# Nanobody design against a bacterial polymerase nucleotidyl transferase domain-containing protein

Target sequence: MLDLRPKDLTLLHDLIARHLPPAVAVWAYGSRVNGDAHDGSDLDVVLRGPDLQALPTGVASRFREALTDSNLPIFVDVHDWALLPASFHPRILTRYEVVRPGLAEAVAA

Starting nanobody, numbered sequentially along the chain: QLQLVESGGGLVQAGGSMRLSCAASRNYVPSYAGWHRQAPGKQRELVAKISRKGTVYADSVKGRFTISRDNTKNTVYLQMNSLKVEDTAVYYCAAIDILESRTYWGQGTQVTVSS

Structure prediction before any mutation:
Amino acid sequence: MLDLRPKDLTLLHDLIARHLPPAVAVWAYGSRVNGDAHDGSDLDVVLRGPDLQALPTGVASRFREALTDSNLPIFVDVHDWALLPASFHPRILTRYEVVRPGLAEAVAA
Amino acid sequence: QLQLVESGGGLVQAGGSMRLSCAASRNYVPSYAGWHRQAPGKQRELVAKISRKGTVYADSVKGRFTISRDNTKNTVYLQMNSLKVEDTAVYYCAAIDILESRTYWGQGTQVTVSS
Repeated sequence: MLDLRPKDLTLLHDLIARHLPPAVAVWAYGSRVNGDAHDGSDLDVVLRGPDLQALPTGVASRFREALTDSNLPIFVDVHDWALLPASFHPRILTRYEVVRPGLAEAVAA
Repeated sequence: QLQLVESGGGLVQAGGSMRLSCAASRNYVPSYAGWHRQAPGKQRELVAKISRKGTVYADSVKGRFTISRDNTKNTVYLQMNSLKVEDTAVYYCAAIDILESRTYWGQGTQVTVSS
């Protein structure tokens, strides 16, 4: 279960919808998923592009800027799955929550 | 490479005040500056941020802490008043250069509030 206040989750979803292409999945991990978070804890987020390839230049950085310009009272630590060291992937896969699935896999072509 | 250096930390009694400073190693065009903290045994948390849209504070520090920026000195400040033992933490400065869109972090400065 993702440990966020309802208003913060609503704002996060709005920022995702406005600033990330629909094909990009958004996963949360870390303390807010593991039950170790306090009210001020950072939110750890990983972005997963189509076929798990690196996101186009600027996508992750523009999303970070949108988060920092927002009224969110917590820091959101954003990573691109494809750019993380491979050793980090099993840590995320051990426990995560899907904040938004990638849209591309929802429609058969 | 932008470097951020925090200063102003130390020991203070509960109810006291302290001002932290974060100096940048070069001129930059800040789109964001913020203070974060990590208390022993706890996860790091946002304390205050300042961006184009204004300031945001963690609920735990509202009314007690004020973030400000002096662009002529490339320095960001955190004024901390009415300090509590719960404010004891390592305080980190963070900033984003608008041209690079990446977050730079300082090394941290210890703030210890004694009862």

All structures and outcomes here come from computed predictions rather than measurements.

## Candidate 1

With S51→I and I96→M in the binder, is binding to the target tightened or loosened?

Prediction: Seemingly neither, so the starting design remains the incumbent. In CDR2, isoleucine rests against target D69 as serine did, and the backbone of binder R52 gains a hydrogen bond to that aspartate. In CDR3, I96 lay against target T68, whereas methionine only grazes target E65. A small gain and a small loss may cancel.

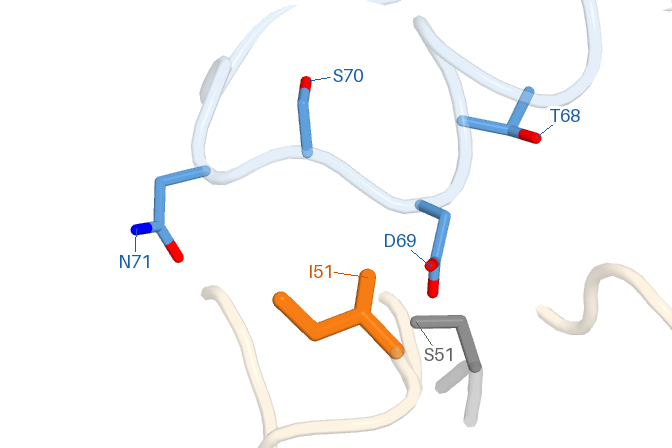
Binder S51→I beside target T68, D69, S70 and N71, with the old side chain gray, the new one orange and target residues blue. Only one of the repeated predictions is pictured each time, with dashes for its possible hydrogen bonds; the text follows the consensus of the predictions, so the two can differ.

## Candidate 2

Is the variant with Y32→R, S51→G and I96→V a stronger binder than the incumbent?

Prediction: No, weaker, and it is dropped. In the incumbent, Y32 of CDR1 and I96 both lean on target T68, while S51 meets target D69. The variant cannot be placed reliably, so its contacts are unknown. Removing an aromatic ring and shrinking the other side chains may leave this target helix poorly covered.

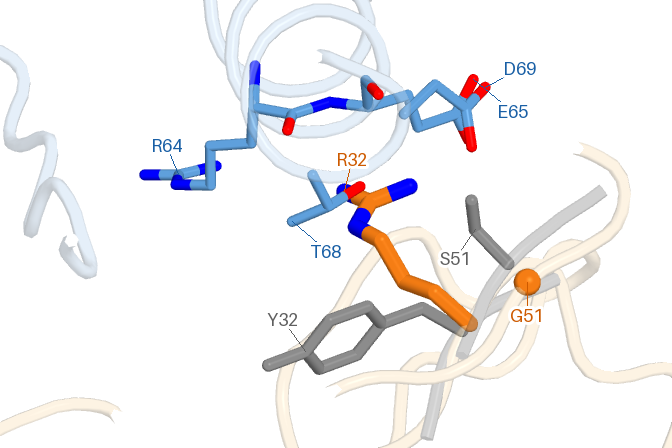
Y32→R and S51→G, overlaid on the incumbent's pose, with target R64, E65, T68 and D69.

## Candidate 3

Would the variant with I98→L and S101→G bind the target less well than the incumbent?

Prediction: No, it would bind better, and both CDR3 substitutions are kept. Leucine brushes target E65 just as isoleucine did. Serine lightly touched target S61, R64 and E65, while glycine reaches only S61. These faint contacts do not explain the gain, though glycine's flexibility might help the loop settle.

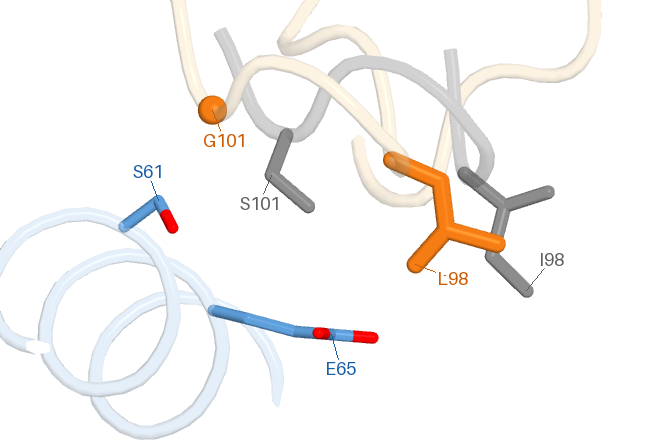
S101→G and I98→L with target S61 and E65.

## Candidate 4

True or false: with V56→T and I96→Q, the binder no longer binds the target as well as the incumbent.

Prediction: True, it binds far less well, and the incumbent stays. Binder V56 in CDR2 sat against target N71 and P73, and I96 skimmed target T68. No dependable pose emerges for the variant. Both substitutions add polar groups, which can be costly to bury without partners, but the contacts leave the cause unresolved.

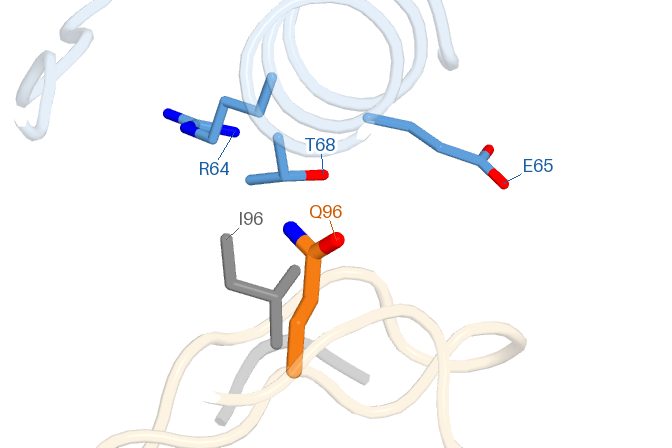
I96→Q, overlaid on the incumbent's pose, with target R64, E65 and T68.

## Candidate 5

What do P30→L, R52→E and G101→S do to binding?

Prediction: They impair it severely, and none is kept. Binder R52 in CDR2 formed salt bridges with target E65 and D69, so a glutamate there would plausibly be repelled. P30 in CDR1 had no consistent contact, and G101 only grazed target S61. The variant's placement is uncertain, and the charge reversal cannot be separated from the other changes.

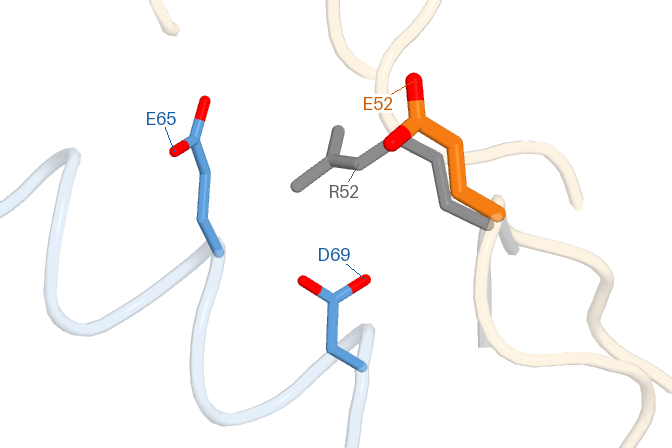
R52→E with target E65 and D69.

## Candidate 6

With G54→T, V56→T and L99→E, is binding tightened or loosened?

Prediction: Tightened, by the look of it, and this becomes the incumbent. Threonine resembles valine in shape but carries a hydroxyl, so binder T56 keeps the packing against target N71 and P73 while adding hydrogen bonds to N71 and the S70 backbone. Binder positions 54 and 99 previously had no regular partner. Now T54 in CDR2 skims target T68, D69 and S70, and E99 in CDR3 hydrogen-bonds to target S61.

Elsewhere, binder I96 settles against target F75, and L98 gains packing and a backbone hydrogen bond with target R64. Binder K49 loses its bond to the target T68 backbone, and R52 its salt bridge to target D69. V56→T also appeared in candidate 4, so the accompanying substitutions evidently matter.

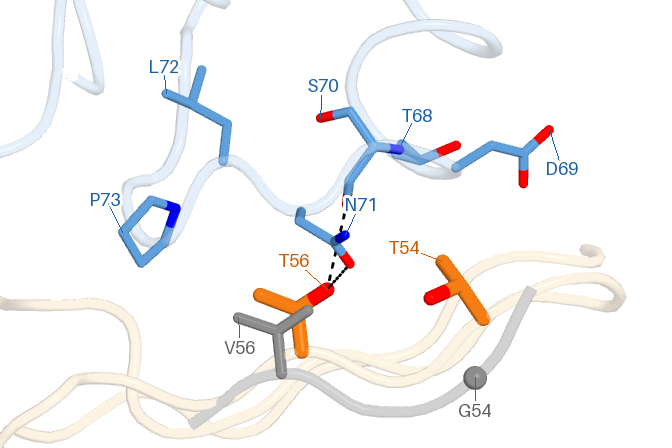
V56→T and G54→T with target residues T68 through P73.

## Candidate 7

Is the variant with L98→F and G101→V a stronger binder than the incumbent?

Prediction: No, much weaker, so it is set aside. Binder L98 nestled against target R64 and E65, its backbone bonded to R64, while G101 just reached that arginine. The variant finds no convincing pose. An aromatic ring and a branched side chain may crowd CDR3 against the target helix or distort the loop.

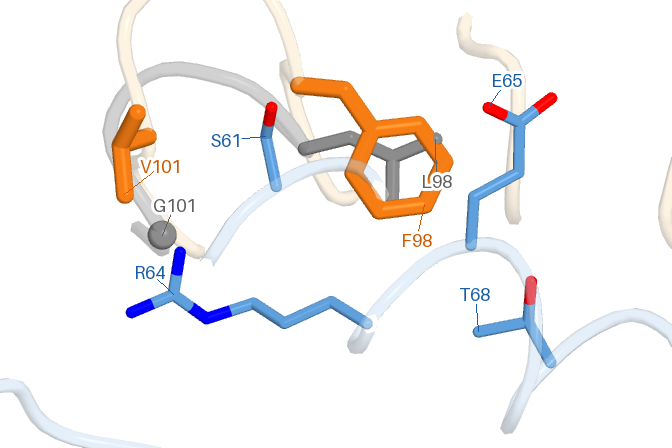
L98→F and G101→V with target S61, R64, E65 and T68.

## Candidate 8

Would the variant with P30→K and I96→Q bind less well than the incumbent?

Prediction: No, it would bind better, and both substitutions carry forward. Neither residue at binder position 30 holds a contact, and glutamine at 96 rests on target F75 as isoleucine did. The new contacts arise elsewhere: binder Y32 meets target F75, K53 forms a salt bridge with target D69, and the E99 backbone bonds to target R64.

This suggests an indirect effect on how the loops sit. I96→Q was also part of candidate 4, so one unfavorable combination does not rule a substitution out.

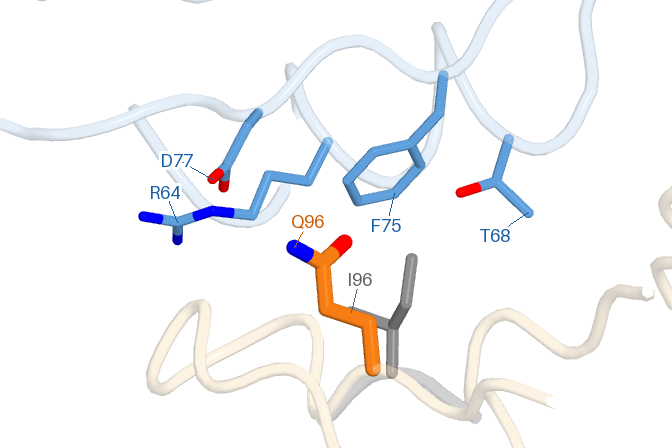
I96→Q with target R64, T68, F75 and D77.

## Candidate 9

True or false: with T54→K and T56→V, the binder no longer binds as well as the incumbent.

Prediction: True, it binds less well, and both threonines stay. Lysine at 54 preserves the packing on target D69 and adds hydrogen bonds to its backbone and to target N71. Binder K49 also regains the target T68 backbone. Valine at 56 still covers target N71 and P73 but cannot bond to N71 or the S70 backbone. The bonds of a compact threonine may be worth more than those of a flexible lysine.

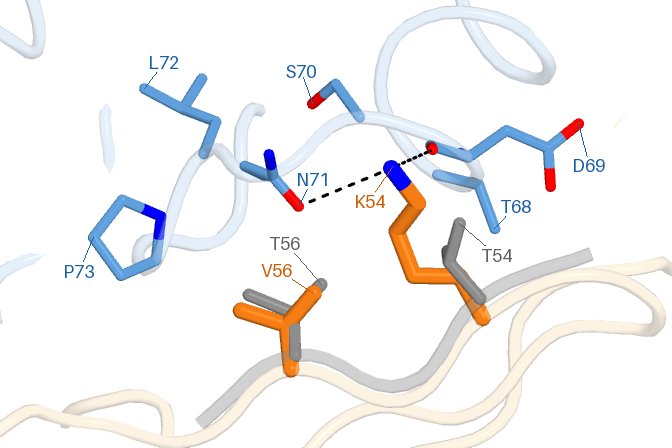
T56→V and T54→K with target residues T68 through P73.

## Candidate 10

What do T54→V and E99→A do to binding?

Prediction: They impair it greatly and are discarded. Valine lies against target D69 as threonine did. Alanine only brushes target S61 and R64, without the backbone bond that E99 made to R64. Also lost are binder K53's salt bridge to target D69, T56's hydrogen bond to target N71, and framework Q43's bond to target S31. Such scattered losses suggest that one or both polar side chains help align the wider interface.

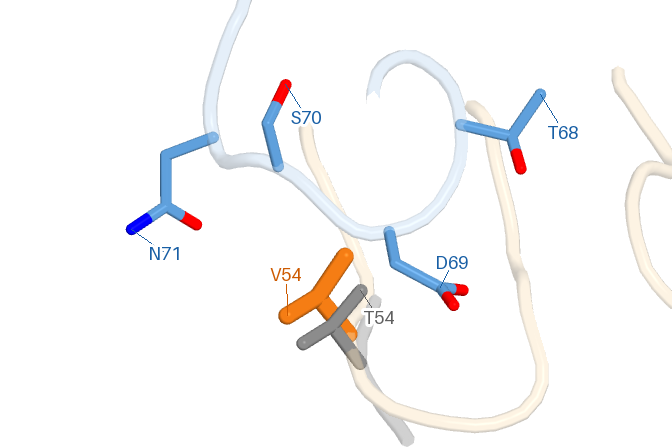
T54→V with target T68, D69, S70 and N71.

## Candidate 11

With R52→S and E100→I, is binding tightened or loosened?

Prediction: Apparently tightened, making this the new incumbent. By now binder R52 has no lasting target contact, and serine makes none either. In CDR3, isoleucine at 100 grazes target R64 just as glutamate did. The contacts offer no explanation, although the result suggests that the arginine is dispensable in this setting.

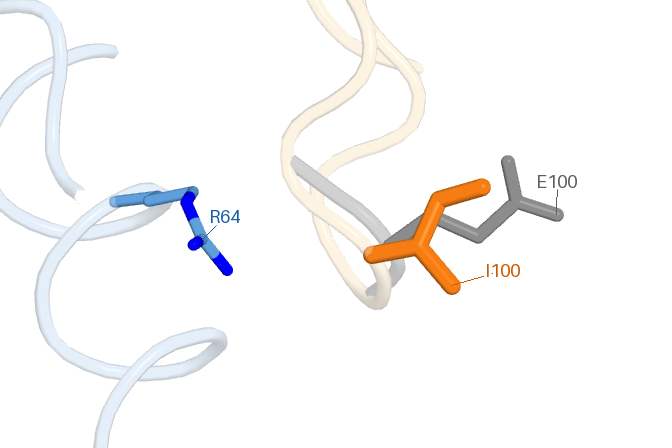
E100→I with target R64.

## Candidate 12

Is the variant with K49→V, T56→I and Q96→V a stronger binder than the incumbent?

Prediction: No, far weaker, and the incumbent stands. Binder K49 in CDR2 hydrogen-bonded to the target backbone at L67, S70 and L72, where a helix runs into a loop. Binder T56 bonded to target S70 and N71, and Q96 lay on target F75. The variant has no trustworthy pose, but hydrocarbon side chains cannot supply those hydrogen bonds, which probably contributes to the drop.

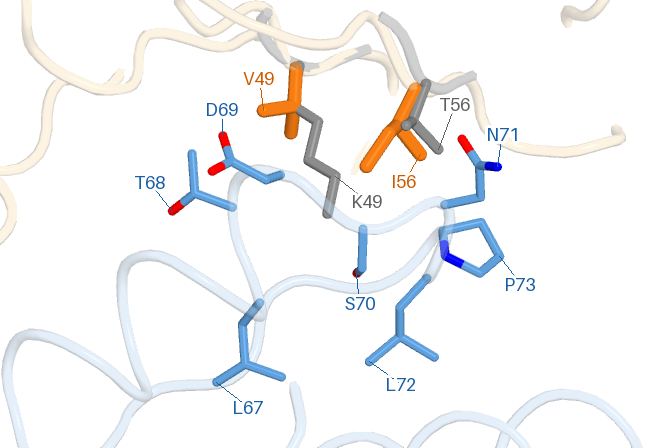
T56→I and K49→V, overlaid on the incumbent's pose, with target residues L67 through P73.

## Candidate 13

Would the variant with binder substitutions Y28→I and S31→Y bind less well than the incumbent?

Prediction: No, about as well, so the incumbent is retained. Neither tyrosine nor isoleucine at 28 engages the target consistently. Binder S31 lightly touched target T68, and its replacement finds no regular partner. This part of CDR1 seems peripheral enough to tolerate sizeable changes.

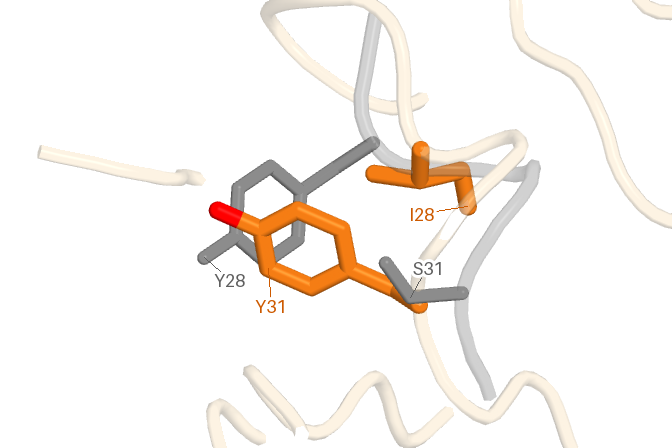
Binder S31→Y and Y28→I, with no target residue close enough to be drawn.

## Candidate 14

True or false: with S51→Y and G101→Y, the binder no longer binds as well as the incumbent.

Prediction: True, by a wide margin, and neither tyrosine is kept. Binder S51 hydrogen-bonded to target D69, while G101 skimmed target R64 and D77. The new contacts cannot be assigned with confidence. Isoleucine was tolerated at 51 in candidate 1, so some extra bulk can fit there, but an aromatic ring may be too much at either site.

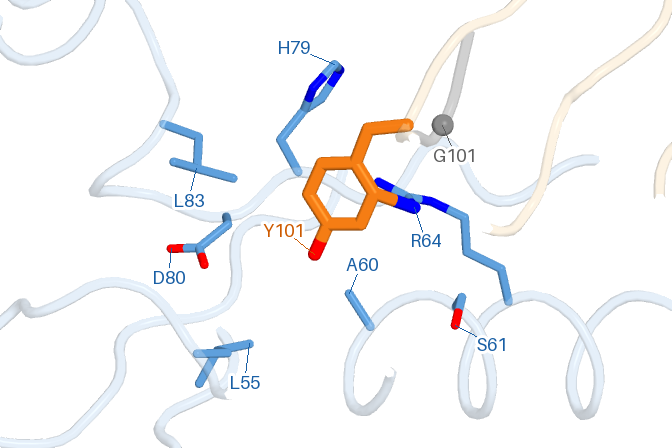
G101→Y with target L55, A60, S61, R64, H79, D80 and L83.

## Candidate 15

What do I100→Y and G101→N do to binding?

Prediction: They impair it sharply, leaving the incumbent in place. Both original residues touched target R64 only lightly, and the variant lacks a reliable pose. Losing such faint contacts hardly explains the result. As in candidates 5, 7 and 14, replacing G101 may cost the loop room or flexibility, although each case includes other substitutions.

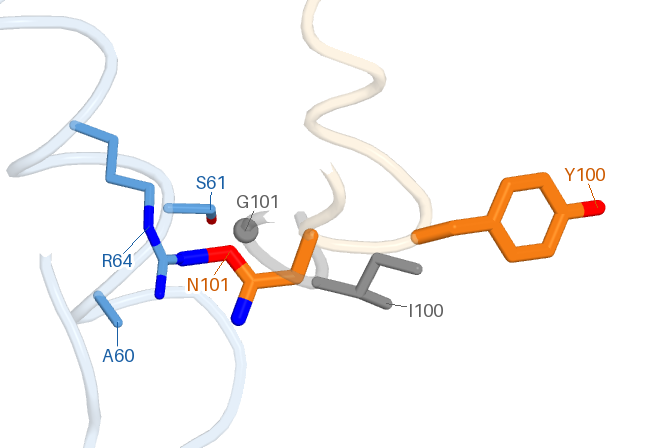
G101→N and I100→Y with target A60, S61 and R64.

## Candidate 16

With K49→V and I100→L, is binding tightened or loosened?

Prediction: Greatly loosened, it seems, and the pair is rejected. The variant cannot be confidently positioned. I100→L is a mild change at a site that merely brushed target R64, so suspicion falls on K49→V. Lysine's long, positively charged side chain suits the backbone carbonyls of target L67, S70 and L72, whereas valine's has neither the reach nor a hydrogen-bond donor.

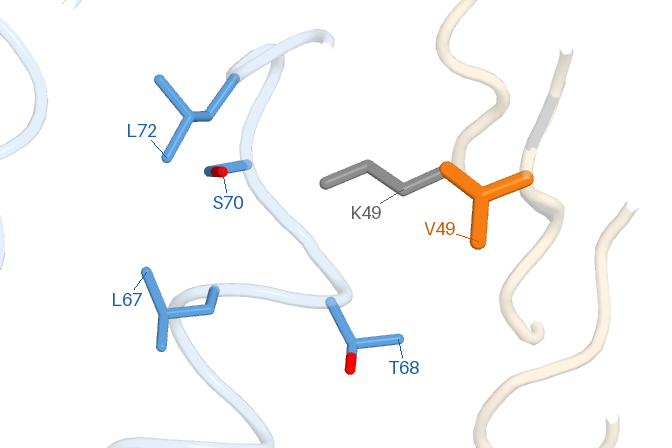
K49→V, overlaid on the incumbent's pose, with target L67, T68, S70 and L72.

## Candidate 17

Is the variant with S51→K and Q96→E a stronger binder than the incumbent?

Prediction: No, much weaker, and it is not adopted. Binder S51 bonded to target D69 and Q96 rested on target F75, but no credible arrangement emerges for their replacements. Lysine may be too long despite complementing the aspartate's charge, or glutamate may be costly to bury beside an aromatic ring.

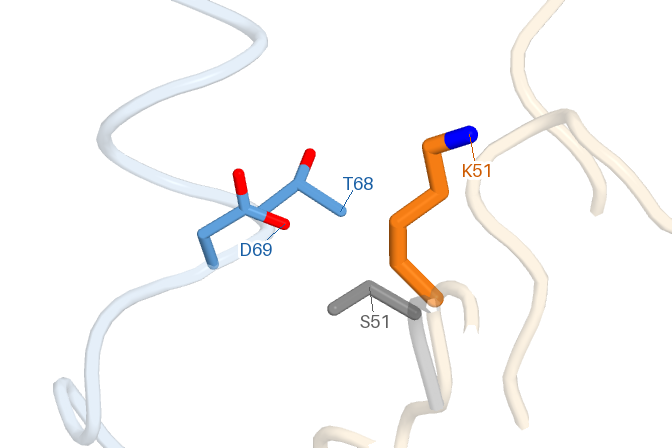
S51→K, overlaid on the incumbent's pose, with target T68 and D69.

## The final design

Candidate 11 is the best overall and is predicted to bind far better than the starting nanobody. It carries P30→K, R52→S, G54→T, V56→T, I96→Q, I98→L, L99→E, E100→I and S101→G.

Final sequence: QLQLVESGGGLVQAGGSMRLSCAASRNYVKSYAGWHRQAPGKQRELVAKISSKTTTYADSVKGRFTISRDNTKNTVYLQMNSLKVEDTAVYYCAAQDLEIGRTYWGQGTQVTVSS

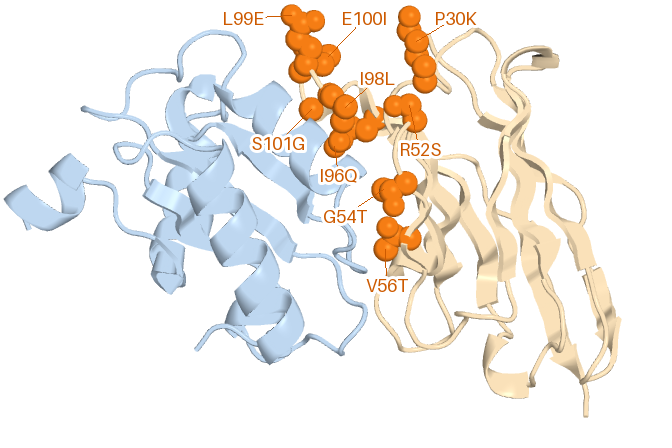
The whole final complex, with the target pale blue, the binder pale orange and side chains that differ from the start as orange spheres.

## What this target wants from a binder

The predictions favor a polar CDR2 facing the target's helix end and loop from L67 to P73. Binder K49 offers a long donor to the backbone, and T56 combines packing with hydrogen bonds. Small hydroxyl-bearing residues at 51 and 54 join the positive K53 around target D69.

In CDR3, the favored design has leucine at 98, glutamate at 99 and glycine at 101, with the backbone of 98 and 99 holding target R64. Target F75 is covered by binder Y32, H36 and an uncharged Q96. The framework, never varied here, also contributes: K42, Q43 and E45 gather around target H38, L46 covers target P73 and I74, and D59 pairs with target R5 and K7.

The predictions argue against hydrophobic replacements at binder positions 49, 54 and 56, and against giving up glycine at 101. They also suggest caution with phenylalanine at 98, alanine at 99, tyrosine or lysine at 51, and negative charge at 52 or 96. Every candidate combines substitutions, so each preference remains an inference that depends on the surrounding sequence.